Scientist: How does a binder cover exposed aromatic and aliphatic side chains when both acidic and basic residues surround them? That is the problem at this site on a SWIM-type domain-containing protein from Nitrososphaera.

The target sequence is: MLLYMVKRGGKEVITVEIFKQTYDVMKSTAEKMHWNTKEYINSVLVEAIERDRFLQSYAPYFSKIGYQDNILFIRDAKAGKTAEVYLKDKTLYCGLCESKDCSHIHYAFALPEVAKMFLKKPRQQ

The starting minibinder, 84 residues long, is: MEELLRALREARTFMAFMRAQARIYREAARLKELSPGSGEALRELEELLRRWRRVVEEEVKNFPEEEQRNILFLYRLLVRIALN

The predicted pose of the binder on its target:
Amino acid sequence: MLLYMVKRGGKEVITVEIFKQTYDVMKSTAEKMHWNTKEYINSVLVEAIERDRFLQSYAPYFSKIGYQDNILFIRDAKAGKTAEVYLKDKTLYCGLCESKDCSHIHYAFALPEVAKMFLKKPRQQ
Amino acid sequence: MEELLRALREARTFMAFMRAQARIYREAARLKELSPGSGEALRELEELLRRWRRVVEEEVKNFPEEEQRNILFLYRLLVRIALN
């Protein structure tokens, strides 16, 4: 495989090898979502990078310590408390802050398992 | 709609801006849920999304670069969730 840089849509790109099994799963997923496979792959990679950056910069003192019965438990080390975040119908409510608008809520939206729950995906039956 | 967008335009701190985005998200999600049975809800959703984007693009530059990245990440995530 030749690795080189080109521009597509005003962006520089490179070519890399991807394991066939990984590519096949991503291609199948993209096709079910009616996405171009390259655009889908890039969106997944960009989101992973941006999510990690967000979690580390926005809430370095928060950690997920559990999820049970649609309640997400977030340890807030700065406050020395645990936030109970209730999930319902794409809405989050923080029992600790008694609010739908707090930093625990913003952190929770960025967690992969919460995003997966709220994003409708083609299901494999 | 006007009050939600005004709150976003008037947010002067990073946290106020993030909270205003989450409020707009909740309205967008509500409208999306109603839109299969209401052309009015669909039109209102499309307008809310256009104006939300415009305000973010206009106001994000008022924040430090790291905060800009966090604002844009949450914006894109919330829009995707609301439309799903």

Colleague: The binder uses mainly its second and fourth helices. They face a target surface that includes hydrophobic F54, F109, F118 and L119, acidic E47, E50 and D101, and basic K90 and K100. All structures and binding changes here are computed, with no measurement to confirm them. Each mutant is compared with the reference, the best design so far, initially the starting sequence.

Scientist: Will Y25Q, in helix 2, let the binder engage the target more strongly?

Colleague: No, far less strongly, by prediction. The binder's Y25 lies against target K90 and F109 and hydrogen-bonds to the K90 backbone. The mutant has no reliably modelled binding arrangement. Glutamine can form hydrogen bonds too, but presumably lacks the reach and broad ring surface needed here. Y25 stays.

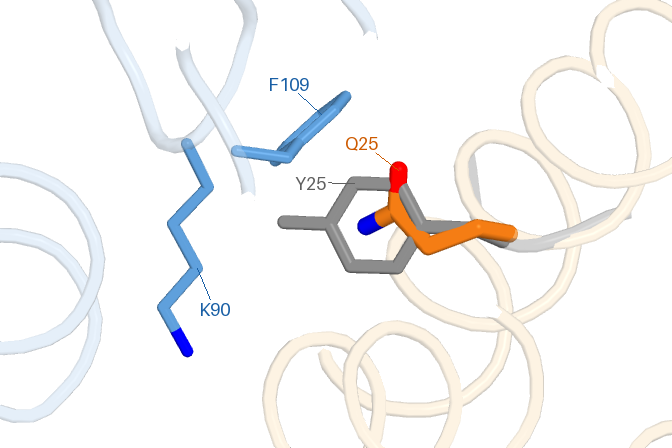
Y25Q beside target K90 and F109, with the old side chain gray, the new one orange and target residues blue. Dashes in these pictures mark polar contacts in a single prediction; a bond that most other predictions lack is treated as absent in the text.

Scientist: If E33K were made, farther along helix 2, would you call the result a stronger or weaker binder?

Colleague: Stronger, as predicted, so this becomes the reference. Neither side chain keeps a steady contact with the target, and binder R69 loses its contact with target R53. Reversing the charge might help at a distance, but the contacts don't explain the gain.

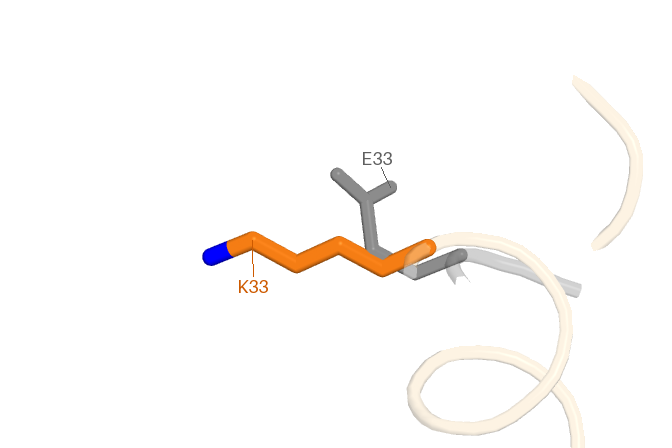
E33K, with no target residue near enough to be drawn.

Scientist: What is the impact of F73R, in helix 4, on binding strength?

Colleague: Predicted binding strength decreases sharply. The binder's F73 rests against target E50, R51 and F54, whereas the mutant cannot be placed with confidence. Arginine might seem a partner for E50, but the ring's fit against F54 and the carbon stems of the charged residues probably matters more. F73 stays.

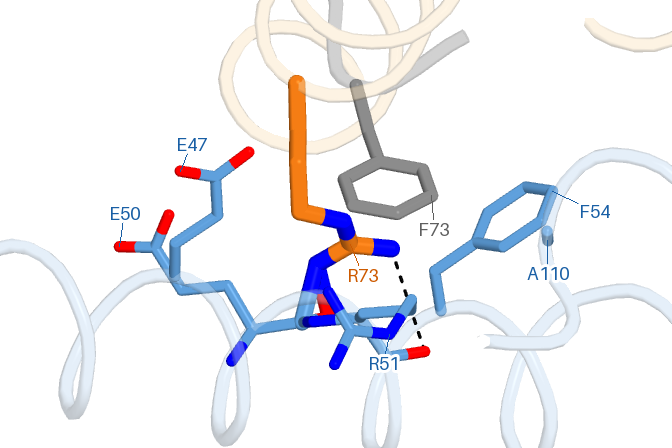
F73R among target E47, E50, R51, F54 and A110.

Scientist: If the binder carried R23E in helix 2, would its binding get stronger?

Colleague: No, it is expected to weaken instead. The binder's R23 only grazes target D101, but glutamate puts a negative charge beside that acid, which likely repels it. Binder R26 also loses its hydrogen bond to the target's K100 backbone. The swap is dropped.

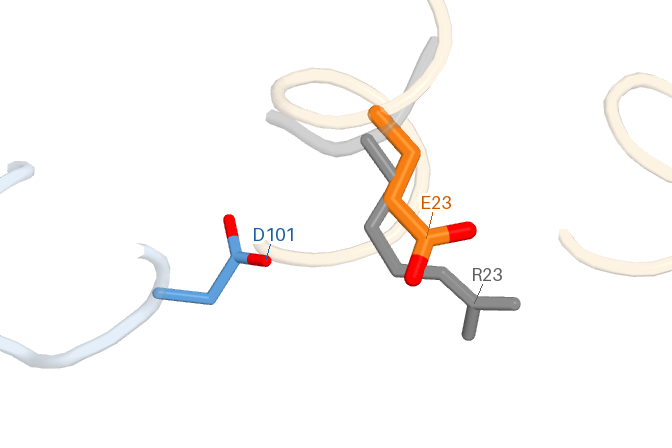
R23E next to target D101.

Scientist: Would the R80L mutant bind more weakly than the reference, or more strongly?

Colleague: More weakly, the prediction says. R80, in binder helix 4, forms a salt bridge with target E47 and touches L119. Leucine keeps the L119 contact but cannot pair with the acid, which plausibly accounts for the loss. R80 remains.

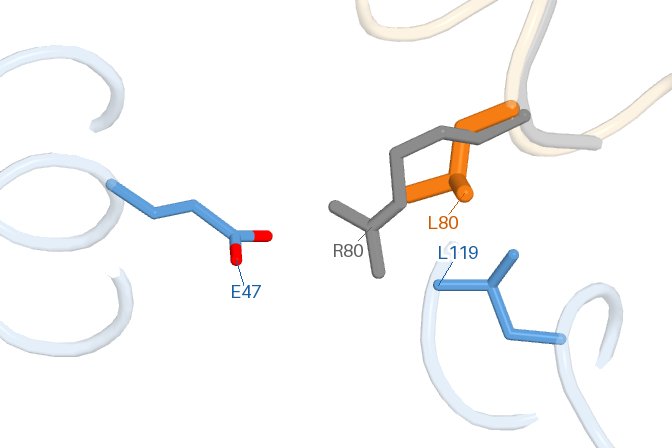
R80L with target E47 and L119.

Scientist: Will I81L, next door, let the binder engage the target more strongly?

Colleague: No, less strongly in the model, so I81 stays. It nestles among target K90, F109, F118 and L119, and its backbone hydrogen-bonds to K90. Leucine keeps F109 and F118 and reaches A115, but gives up K90 and L119. Binder R80 also leaves L119 and sits near the target's like-charged R51, while binder N84 loses a hydrogen bond to the target's K120 backbone. The two side chains are isomers, so branching appears to matter.

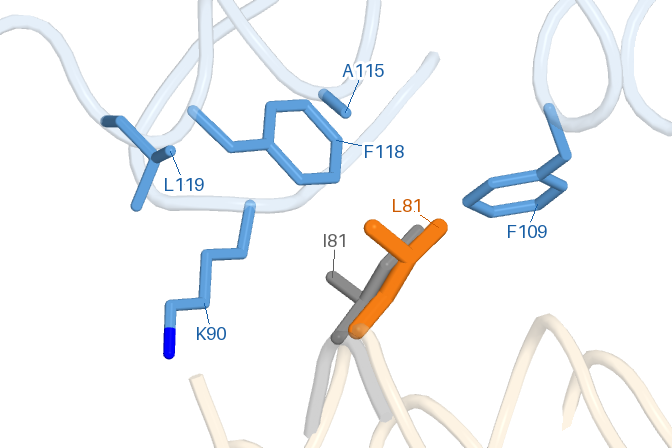
I81L among target K90, F109, A115, F118 and L119.

Scientist: With A29V in helix 2, would you call the result a stronger or weaker binder?

Colleague: A stronger one, as computed. Alanine has no lasting target contact, while valine reaches target K90. Lysine has a long hydrocarbon stem beneath its charge, and the added methyl groups may cover some of it. V29 joins K33 in the reference.

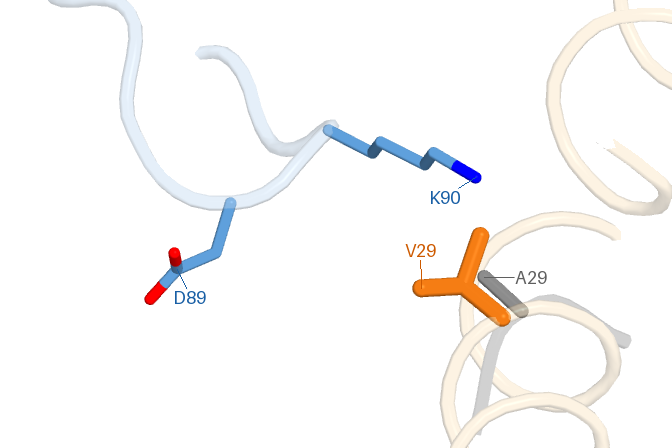
A29V near target D89 and K90.

Scientist: How does A22V, in the same helix, affect binding strength?

Colleague: Predicted binding strength increases, and the swap is carried forward. Alanine only brushes target D101 and H106, whereas valine sits against D101 and F109, probably filling spare room. Binder R23 gains a salt bridge to D101, and the backbone of binder N84 gains a hydrogen bond to target K90. In exchange, binder F14 and M18 leave target Y58, and binder R19 loses its hydrogen bond to the D101 backbone, so the benefit may involve a wider adjustment.

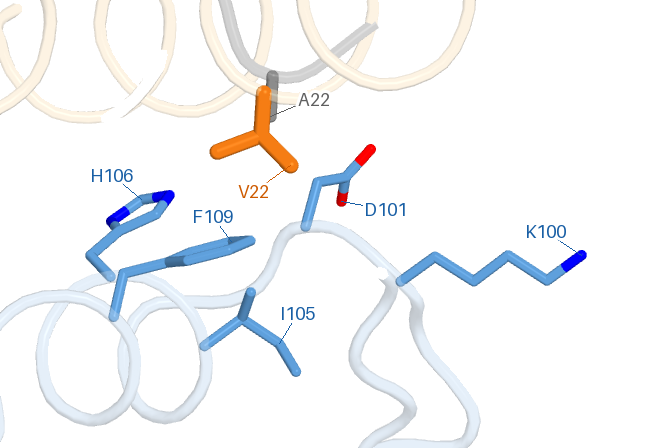
A22V amid target K100, D101, I105, H106 and F109.

Scientist: If the binder carried N84T in its terminal loop, would binding get stronger?

Colleague: No, modelled binding stays about the same. Threonine keeps the contact with target L119 and adds K121, but the backbone hydrogen bond to target K90 disappears. These changes may offset each other, and the reference keeps N84.

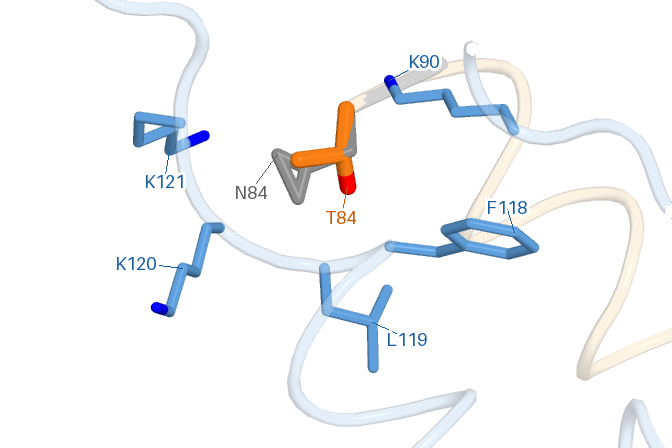
N84T near target K90, F118, L119, K120 and K121.

Scientist: Would the L74F mutant, altered in helix 4, bind more weakly or more strongly?

Colleague: Probably neither; the predictions are roughly equal. Leucine skims target F54, H106 and F109, and phenylalanine meets them more fully. Binder L77 gains contact with target A110, but binder F73 loses it, and binder R23 no longer rests against target D101. Better local packing seems to be paid for elsewhere, and L74 stays.

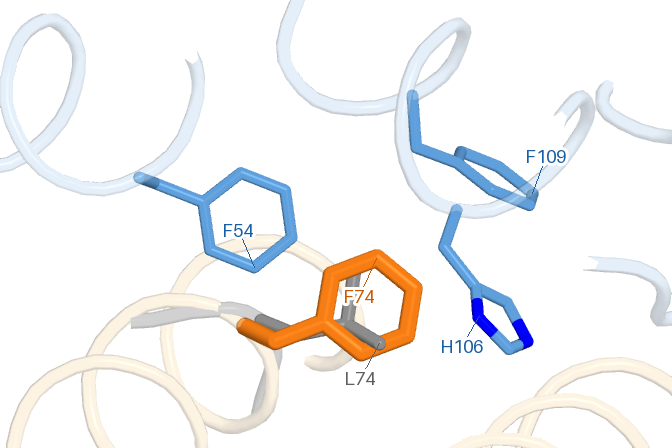
L74F facing target F54, H106 and F109.

Scientist: Will E66H, earlier in helix 4, let the binder engage more strongly?

Colleague: No, about as strongly, by prediction. In the reference, glutamate makes only marginal contact with target S57, and histidine finds no steady partner. This position appears to contribute little, and E66 is retained.

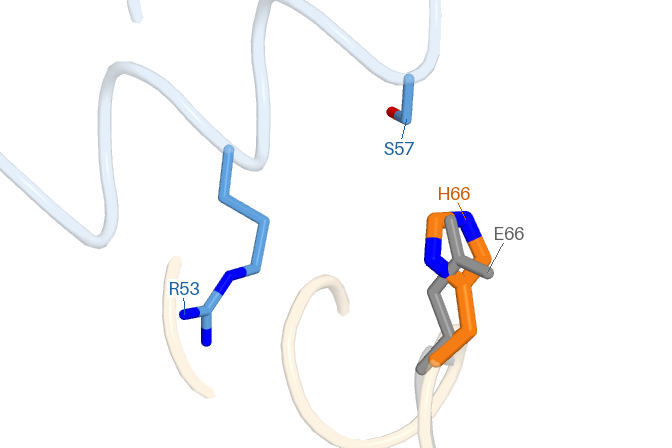
E66H near target R53 and S57.

Scientist: If I81D were made, would the result be a stronger or weaker binder?

Colleague: Much weaker, as computed. No dependable complex emerges to replace isoleucine's fit among target K90, F109, F118 and L119. Burying a carboxylate in such greasy surroundings is probably too costly, even with a lysine nearby. I81 stays.

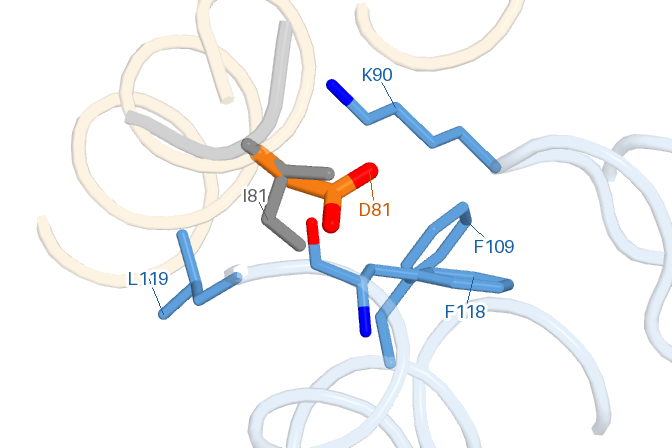
I81D laid onto the earlier design's pose, with target K90, F109, F118 and L119.

Scientist: What impact does K33E, restoring the starting residue, have on binding strength?

Colleague: Predicted binding strength is essentially unaffected. In this reference, binder K33 forms a salt bridge with target D89, which glutamate hardly contacts. Binder N84 also trades its hydrogen bond to target K90 for one to the K121 backbone. K33 stays, but its earlier advantage doesn't reappear, so it may depend on the rest of the design.

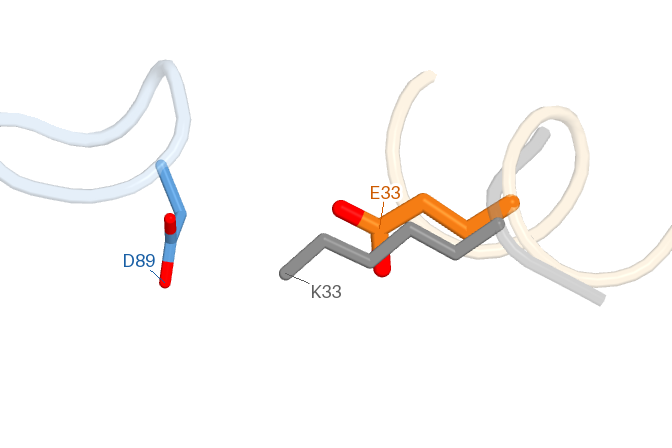
K33E beside target D89.

Scientist: If the binder carried R19S in helix 2, would its binding get stronger?

Colleague: No, it is expected to stay about the same. Arginine forms a salt bridge with target D101. Serine still touches D101 and makes hydrogen bonds to its backbone and to target H106, which may compensate for the lost charge pair. R19 remains.

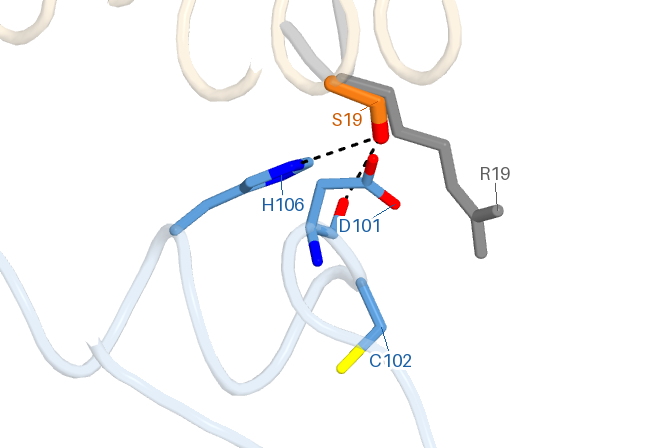
R19S with target D101, C102 and H106.

Scientist: Would the N84W mutant bind more weakly than the reference, or more strongly?

Colleague: Probably neither, as modelled. Tryptophan preserves the backbone hydrogen bond to target K90 and the L119 contact, then adds contact with target K121 and a hydrogen bond to the K120 backbone. Extra contacts at a potentially mobile chain end may be worth little. The reference is unchanged.

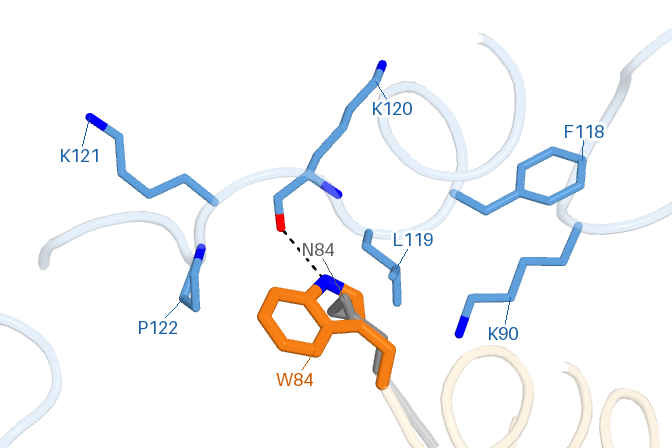
N84W near target K90, F118, L119, K120, K121 and P122.

Scientist: Will F73A let the binder engage the target more strongly?

Colleague: No, far less strongly, by prediction. The binder's F73 now contacts target E50, R51, F54 and A110, and with alanine the binding arrangement becomes uncertain. Since both a small neutral residue and a long charged one fare badly, losing the ring's packing is the likely common cause. F73 stays.

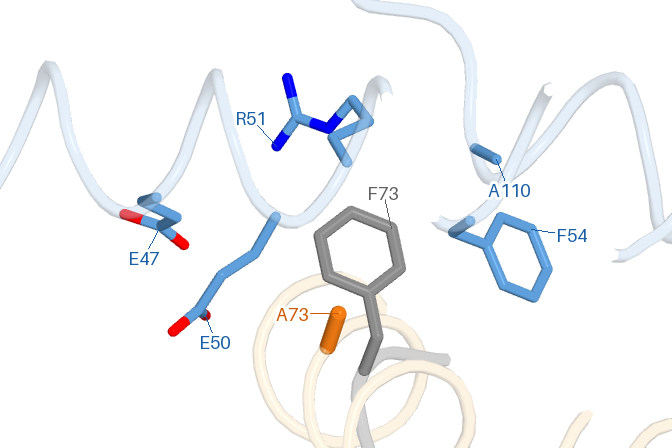
F73A among target E47, E50, R51, F54 and A110.

Scientist: With N84Q, would you call the binder stronger or weaker?

Colleague: Neither; its computed binding is comparable. Glutamine keeps target L119, reaches K121 and hydrogen-bonds to the K120 backbone, but loses the bond to K90. As with threonine and tryptophan, the terminus seems tolerant. N84 stays.

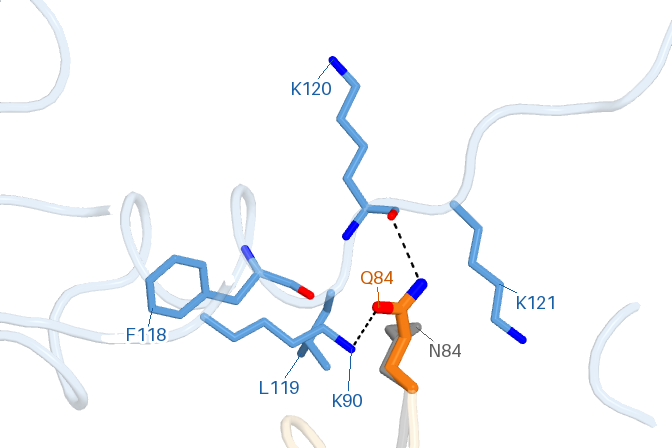
N84Q near target K90, F118, L119, K120 and K121.

Scientist: Which design is best overall?

Colleague: The one carrying A22V+A29V+E33K. It is predicted to bind far better than the start, with a confidently modelled interface.

Its sequence is: MEELLRALREARTFMAFMRAQVRIYREAVRLKKLSPGSGEALRELEELLRRWRRVVEEEVKNFPEEEQRNILFLYRLLVRIALN

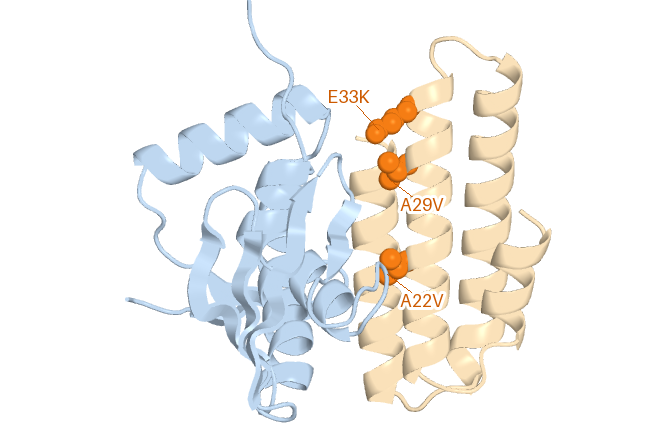
The whole final complex, with the target pale blue, the binder pale orange and the side chains changed by A22V+A29V+E33K as orange spheres.

Scientist: So what does this target want from a binder?

Colleague: The predictions favor well-fitted hydrophobic anchors: binder Y25 against target K90 and F109, binder F73 beside target F54, and binder I81 among target F109, F118 and L119. They also favor valine over alanine at binder positions 22 and 29, where a little extra bulk reaches the target. Around these, they favor binder R80 facing target E47 and binder R23 facing target D101, with a less certain preference for binder K33.

Binder positions 19, 66, 74 and 84 tolerate the swaps tried, with no clear predicted gain. The changes to avoid are removing the rings at 25 or 73, altering the branching or adding an acid at 81, placing an acid at 23, and giving up the salt bridge at 80.